# Designing a minibinder against a bacterial HIT domain-containing protein

Target sequence: MFTLHSRLEQDTIPVADLGVSRLCMMNDARYPWFILIPRVGGITELYELEQEVLVQVMKESCALAEAMMQAFHGQKMNVAALGNIVPQLHIHHVVRAEGDAAWPAPVWGVGQTEPMGTAQARARIQVLLPELITRLPDLAVA

Starting binder sequence: RYELIESTSYEVPEDEDLIDVLVEEVPEEYRDEVREALEEVLEEHGGELGLVRVDLPGGIKGFFYIAPDEEEGIAYVQIIIIKPEQ

In silico complex, binder last:
């Protein structure tokens, strides 16, 4: 049974369910930052996924990364699955550019989170969706 | 590969019929099919949340991102239409 970890739920804004992953946006205005969470219960590591599911997760990750780079005009994509605090498998995707708040360091542990208001969060999601949907047209689930 | 045909955002007041407003923003030749699909999906899901996909003739797909804001009494909607590249 898949249940989203409470801290992930608390710290993110829901966006959509893709073929096998839930897509959420980190509630941090400093970076375009989205998380894929494979909807598989009891999974903490990528190697625990059935091969077919793992391949699909990676396709979704690559499509998301490309969509984010296009939508937010980034210089580099950072992709990471950390999990030291929240063990549930979740894959971070963060668009980076020179001059962003943590450049060139990873974003974890740097500075203060800047929560978005509803309008800002919505606008960011709306910028991403056309880029994402054109890359994953059959995987967007209502 | 898919080509983006339209990506347009709307504000729909709560006192208006959401489906009526959305259907009027879709190309005329698809309105009946979109209305039927939206009525079915929104009825099944209680008219809430997220991304709704409508498959149309010719491999065309319509996506409706619906974000209600009860404090403002508005539903924010984005309509995205894509088609296969030739």
């Amino acid at each position: 049974m898949f249940t989203l970890h409470s801290r992930l739920e608390q710290d993110t804004i829901p966006v959509a369910d893709l073929g096998v992953s839930r897509l959420c946006m980190m509630n941090d205005a400093r970076y375009p930052w989205f998380i894929l969470i494979p909807r598989v219960g009891g999974i903490t590591e990528l190697y625990e996924l059935e091969q077919e599911v793992l391949v699909q997760v990676m396709k979704e990750s690559c499509a998301l990364a490309e969509a984010m780079m296009q939508a937010f005009h980034g210089q580099k994509m950072n992709v990471a699955a950390l999990g030291n605090i929240v063990p549930q498998l979740h894959i971070h995707h963060v668009v980076r550019a020179e001059g962003d708040a943590a450049w060139p360091a990873p974003v974890w542990g740097v500075g203060q989170t800047e929560p978005m208001g509803t309008a800002q969060a919505r606008a960011r999601i709306q910028v991403l969706l056309p880029e994402l949907i054109t890359r994953l047209p059959d995987l967007a689930v209502a | 590969r898919y080509e983006l045909i339209e990506s347009t955002s709307y504000e729909v007041p709560e006192d208006e019929d959401l489906i009526d407003v959305l259907v009027e923003e879709v190309p005329e030749e698809y309105r009946d099919e979109v209305r039927e699909a939206l009525e079915e999906v929104l009825e099944e899901h209680g008219g809430e949340l997220g991304l709704v996909r409508v498959d149309l003739p010719g491999g065309i797909k319509g996506f409706f991102y619906i974000a209600p804001d009860e404090e403002e009494g508005i539903a924010y909607v984005q309509i995205i239409i894509i088609k296969p590249e030739q």

All structures and outcomes here are computed predictions, and none rests on a binding measurement.

## Strand 4 and the target helix

The binder's Gln78, on strand 4, lies against the target's Gln126 and hydrogen-bonds to its backbone, while Pro68, on strand 3, has no lasting target contact. What happens when P68E and Q78K are made together?

The pair is predicted to be tolerated, with no clear gain, so the starting design remains the running best. Lys78 gives up the hydrogen bond but rests against the target's Gln126 and Pro130, and Glu68 makes no lasting contact. Lysine's long, flexible chain may make up for the lost bond, though the two substitutions cannot be judged separately.

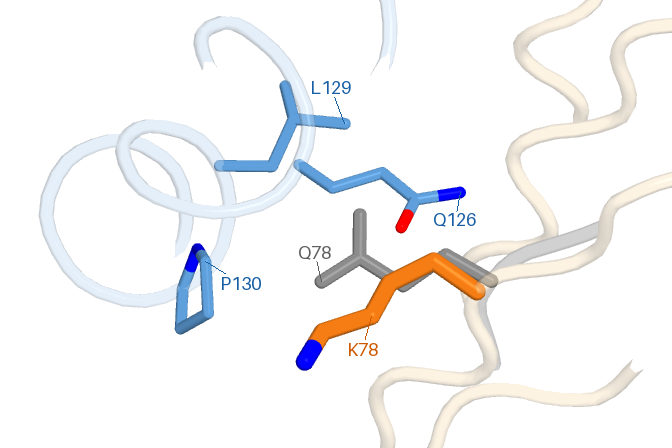
Q78K near the target's Gln126, Leu129 and Pro130, with the old side chain in gray, the new one in orange and target residues in blue. Each close-up shows one of several predicted models, with close polar atoms joined by dashes; the text goes by what most predictions agree on, which may be fewer bonds.

Q78N keeps the amide at binder position 78 but shortens the side chain by one carbon. How does it compare with the glutamine that bonds to the target's Gln126?

The modelled interaction gets weaker, and Gln78 stays. Asn78 only grazes Gln126, and the hydrogen bond is gone. The shorter side chain probably cannot reach far enough across the interface.

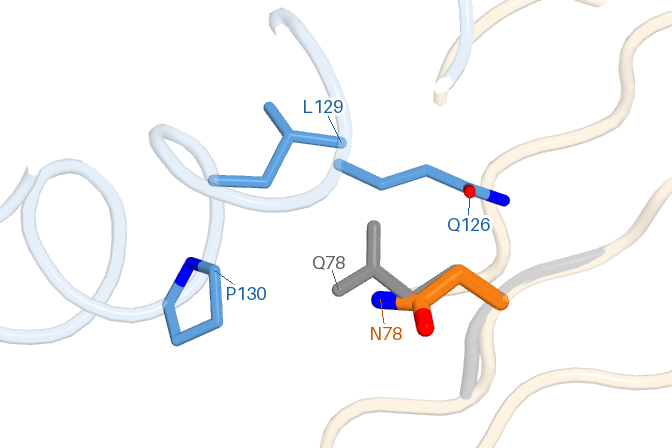
Q78N with the target's Gln126, Leu129 and Pro130.

Next door, the binder's Val77 only brushes the target's Gln126. What does the extra carbon of V77I do?

Predicted binding is about the same, and Val77 is retained. Ile77 is just as marginal a contact. Neighboring side chains on a strand point to opposite faces, so this one probably points away from the surface that Gln78 meets.

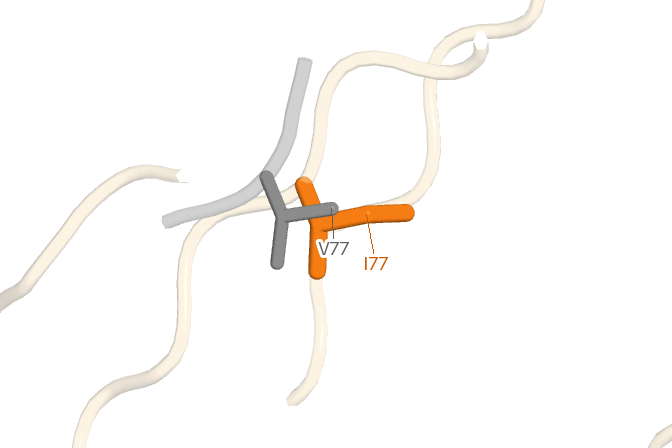
V77I, with no target residue near enough to be drawn.

## Aromatic positions on strands 3 and 4

Phe63, on the binder's strand 3, nestles against the target's Ile133, Pro137 and Ala140, where the helix gives way to a loop. What follows from F63M, which trades the ring for a flexible nonpolar chain?

This candidate is predicted to bind more weakly and is set aside. Met63 keeps Ile133 and Pro137 but loses Ala140, and new contacts from the binder's Leu51 to the target's Leu139 and Ala140 do not compensate. A broad, rigid ring likely fills this nonpolar patch better.

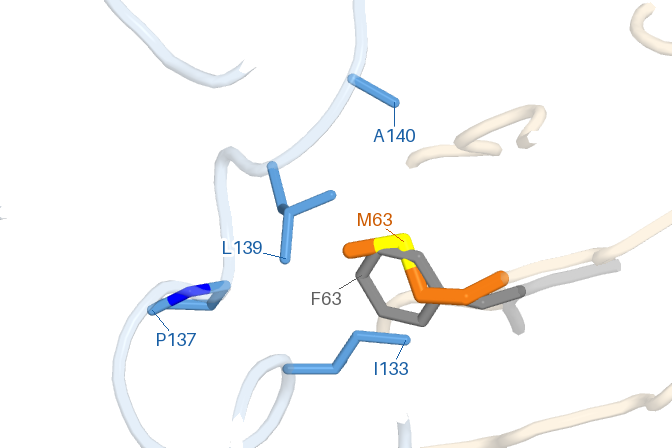
F63M among the target's Ile133, Pro137, Leu139 and Ala140.

The binder's Tyr76, on strand 4, leans on Arg122 of the target helix. How does Y76M fare?

The modelled interaction hardly changes, so Tyr76 stays. Met76 also leans on Arg122, while the binder's Ala67 picks up that arginine and its Leu51 meets the target's Ala16 and Leu139. Simple contact with Arg122 apparently does not require a ring.

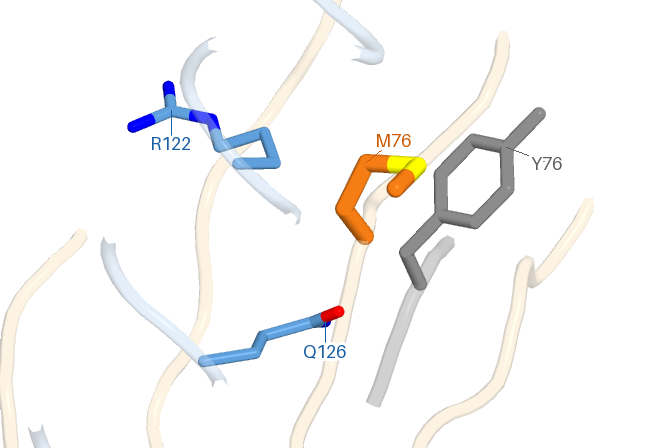
Y76M beside the target's Arg122 and Gln126.

Y76H replaces the same tyrosine with a smaller, nitrogen-containing ring. What does that mean for the contact with the target's Arg122?

The substitution is predicted to stabilize the complex, and this candidate becomes the running best. His76 keeps the contact and adds a hydrogen bond to Arg122. An unprotonated histidine nitrogen can accept a bond from arginine, which may supply what neither tyrosine nor methionine does here. The binder's Arg53 also settles against the target's Asp138, but that happens in unimproved candidates too.

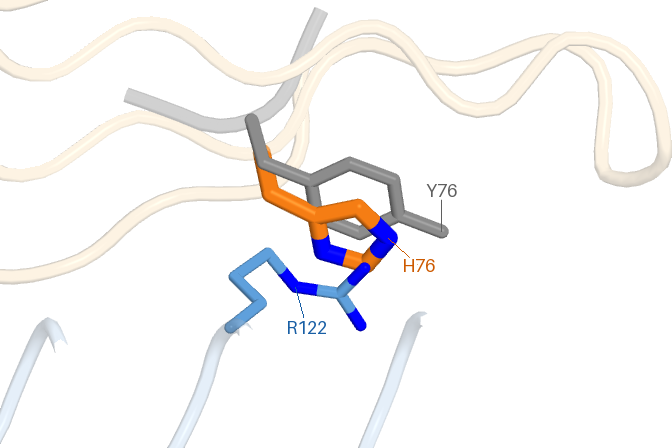
Y76H next to the target's Arg122.

## A binder loop and the helix-facing sheet

Leu49 sits in a binder loop and makes no persistent contact with the target. What is the effect of L49P?

It is predicted to be tolerated but offers no advantage, and Leu49 remains. Pro49 has no persistent contact either. The loop can presumably absorb proline's backbone restriction without disturbing the interface.

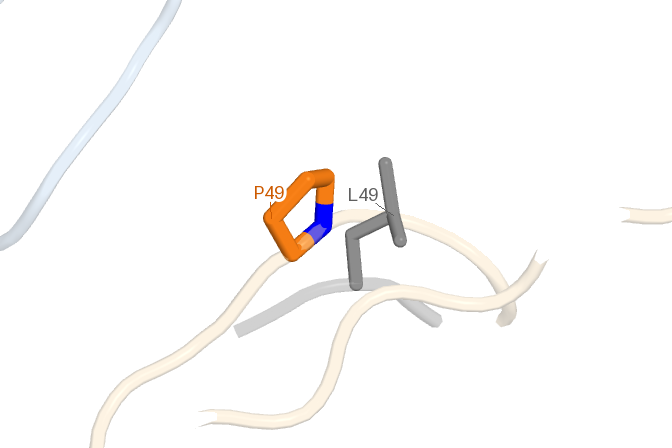
L49P, with no target residue close enough to appear.

The binder's Gln78 still touches the target's Gln126 and bonds to its backbone. How does the complex respond to the aromatic side chain of Q78Y?

The substitution is predicted to be severely damaging, and the running best is unchanged. The binder can no longer be placed on the target with confidence, so there are no new contacts to interpret. Taken with lysine and asparagine, this suggests that the position suits a long, slender side chain and has little room for a ring.

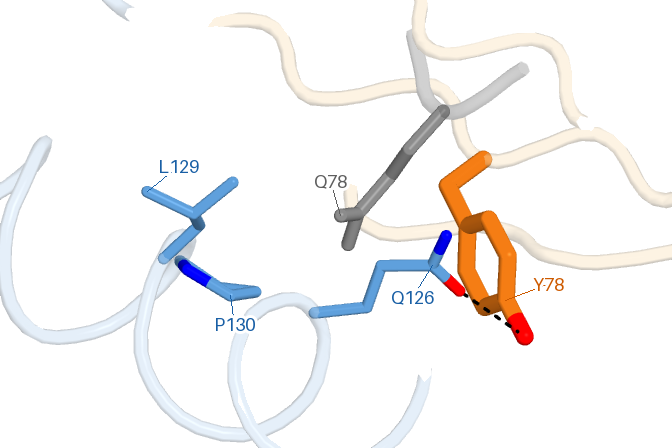
Q78Y with the target's Gln126, Leu129 and Pro130.

The binder's Tyr65, on strand 3, spreads across Ile125, Gln126 and Leu129 of the target helix. What comes of reducing it to serine with Y65S?

Predicted binding stays about level, and Tyr65 is kept. Ser65 has no lasting target contact, and the binder's Phe63 loses a contact it makes with the target's Leu139 in the running best. The contacts do not explain why these losses cost so little.

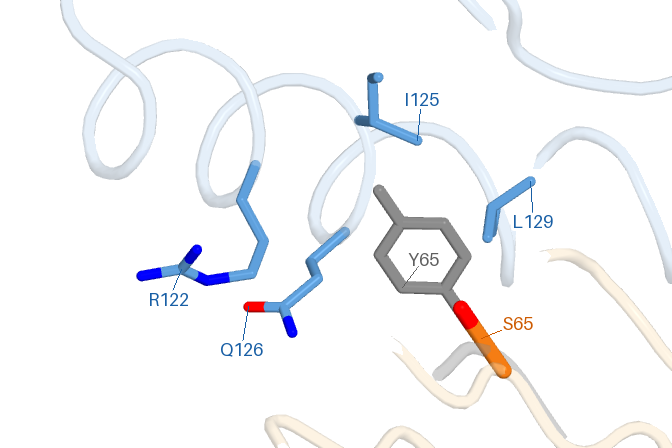
Y65S facing the target's Arg122, Ile125, Gln126 and Leu129.

## The binder's N-terminal end

On the binder's strand 1, Leu4 touches the target's Pro130 and Thr134, while Ser9 only skims Gln126. What do L4I and S9I do together?

The modelled interaction gets stronger, and both substitutions join His76 in the running best. Ile4 keeps Thr134 but lets go of Pro130, and Ile9 now sits firmly against Gln126. The larger nonpolar surface at position 9 may help, as may isoleucine's preference for strands at either position. Neither substitution is tested alone, so the credit belongs to the pair.

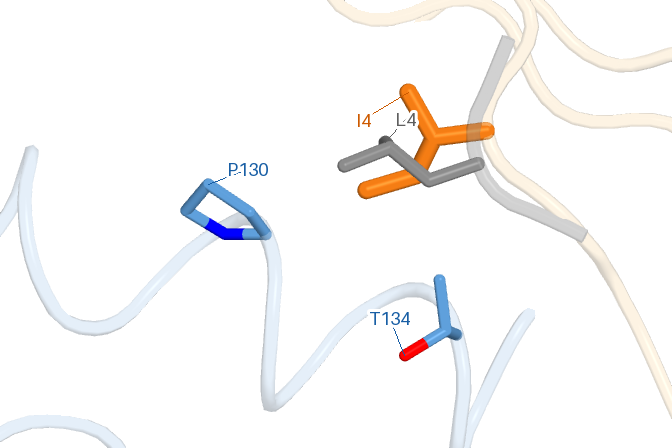
L4I near the target's Pro130 and Thr134.

Arg1, at the very start of the binder, has no stable target contact. Does removing its charged side chain with R1S matter?

Little changes in the modelled interaction, and Arg1 stays. Ser1 also makes no stable contact, which fits a chain end that contributes little to the interface.

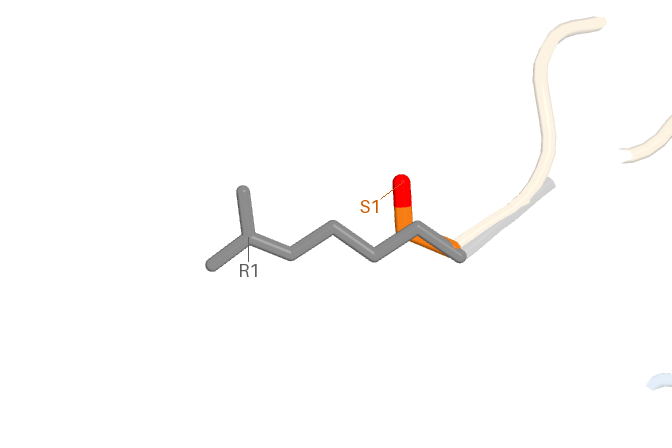
R1S, with no target residue within drawing range.

## Around the target's C-terminal loop

The binder's Arg53, on strand 2, hydrogen-bonds to the backbone of the target's Asp138 and Leu139 and lies along Asp138. What happens with R53H?

It is predicted to destabilize the complex and is not adopted. His53 loses the hydrogen bonds and comes only fleetingly near the target's Pro137, Asp138 and Val141. Arginine's length and spread of hydrogen-bond donors probably let it reach backbone carbonyls that a compact ring cannot.

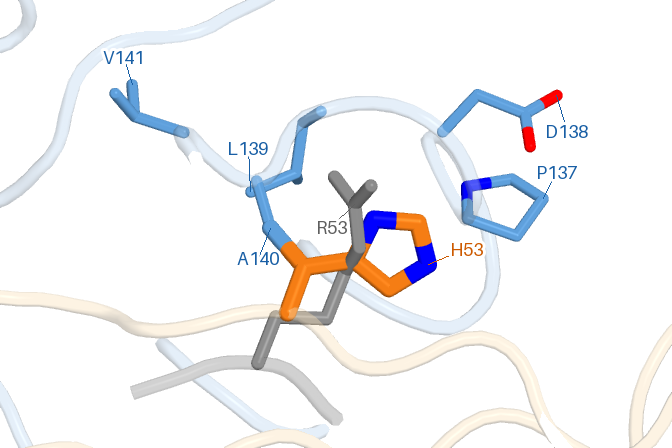
R53H beside the target's Pro137, Asp138, Leu139, Ala140 and Val141.

The binder's Phe63 now touches the target's Ile133, Pro137 and Leu139, and Ile82, on strand 4, shares Ile133 and Pro137. How does a candidate carrying F63I and I82T compare?

The pair is expected to hurt, so both original residues stay. Ile63 retains only Ile133, which Thr82 scarcely reaches, and neither holds Pro137. Elsewhere, the binder's Tyr2 gains a backbone hydrogen bond with the target's Thr134, while its Arg1 approaches the like-charged Arg135 of the target. Thinner nonpolar coverage is a likely cause, consistent with F63M, but the blame cannot be divided between the substitutions.

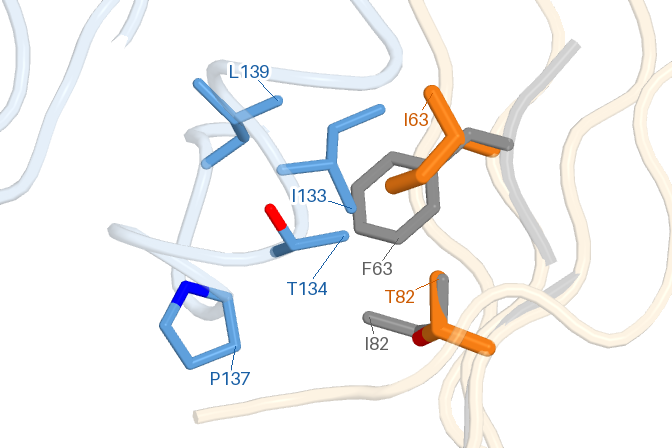
F63I and I82T with the target's Ile133, Thr134, Pro137 and Leu139.

R53Q puts a neutral, flexible hydrogen-bond donor in place of the arginine that bonds to the backbone of the target's Asp138 and Leu139. What is the result?

The candidate is predicted to bind more weakly, leaving Arg53 in place. Gln53 keeps the bond to Leu139 but loses both the bond and the close contact with Asp138. As with histidine, shorter reach and the loss of positive charge near an acidic residue may be responsible.

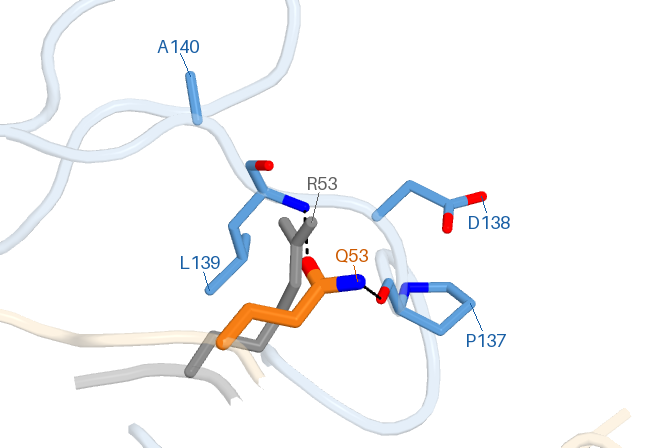
R53Q near the target's Pro137, Asp138, Leu139 and Ala140.

The binder's Leu51, also on strand 2, rests against the target's Leu129 and Leu139. What does the smaller side chain of L51V change?

The substitution is predicted to be tolerated without benefit, and Leu51 is retained. Val51 keeps Leu129 and loses Leu139, while its backbone forms a hydrogen bond with the backbone of the target's Val141. The gain and loss may roughly cancel.

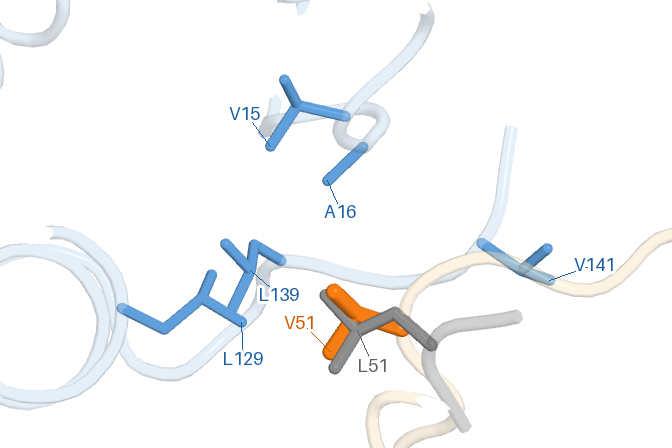
L51V with the target's Val15, Ala16, Leu129, Leu139 and Val141.

## Across the target's helix and loop

The binder's Lys61, on strand 3, touches the target's Pro137 and forms a salt bridge with Asp138. Its Ile80, on strand 4, sits against the target's Leu129 and Pro130. What happens under K61A and I80E together?

The modelled interaction gets far weaker, and neither substitution is kept. No reliable bound arrangement emerges. Alanine cannot form the salt bridge, and glutamate would press a charge against a nonpolar stretch of helix. Either change, or both, could account for the result.

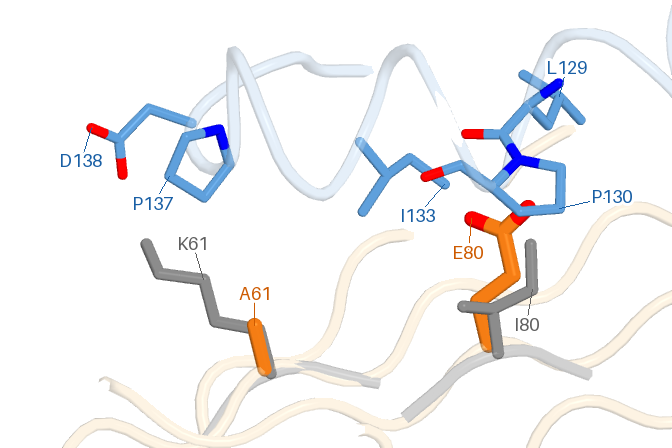
I80E and K61A, overlaid on the running best's pose, with the target's Leu129, Pro130, Ile133, Pro137 and Asp138.

The binder's Tyr2, on strand 1, lies against the target's Pro137. What is the effect of removing its hydroxyl with Y2F?

Predicted binding is essentially unchanged, and Tyr2 stays. Phe2 makes the same contact, suggesting that the ring provides it and the hydroxyl adds little.

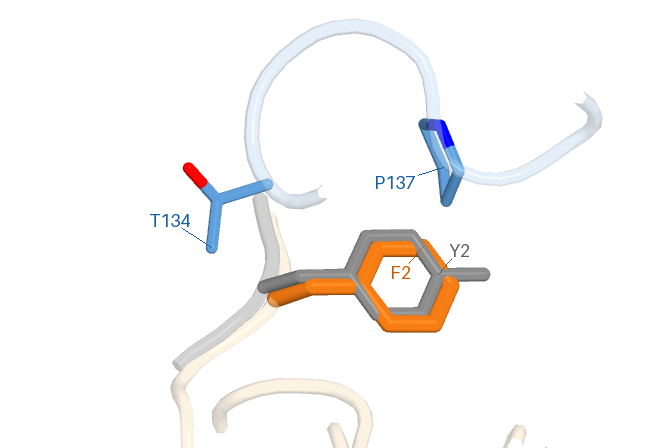
Y2F beside the target's Thr134 and Pro137.

## The interface as a whole

The overall best design carries L4I, S9I and Y76H. It is predicted to bind much more tightly than the starting design, and its interface is modelled with confidence.

Final binder sequence: RYEIIESTIYEVPEDEDLIDVLVEEVPEEYRDEVREALEEVLEEHGGELGLVRVDLPGGIKGFFYIAPDEEEGIAHVQIIIIKPEQ

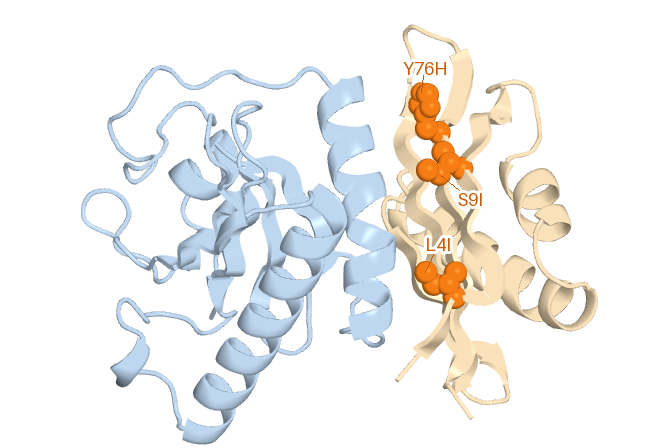
The final complex, with the target in pale blue, the binder in pale orange and the side chains that differ from the start as orange spheres.

The predictions favor a binder sheet that covers the target helix from Arg122 to Thr134 and grips the loop beyond it. At the helix's polar end, they favor histidine at binder position 76, bonding to the target's Arg122, and a long, slender residue such as Gln78 against the target's Gln126. Isoleucines at binder positions 4 and 9 are favored as a pair.

Over the target's nonpolar Leu129, Pro130, Ile133 and Pro137, the predictions favor the binder's Phe63 ring alongside Ile80 and Ile82. At the loop, they favor Arg53 reaching the target backbone and Lys61 pairing with the target's Asp138. The evidence for positions 61, 80 and 82 comes only from paired substitutions.

Binder positions 1, 2, 49, 51, 65 and 77 accept the replacements tried with little predicted effect. The changes to avoid, by these predictions, are a short side chain or a bulky ring at 78, a shorter residue at 53, loss of the ring at 63, and putting a charge at 80 while removing the one at 61.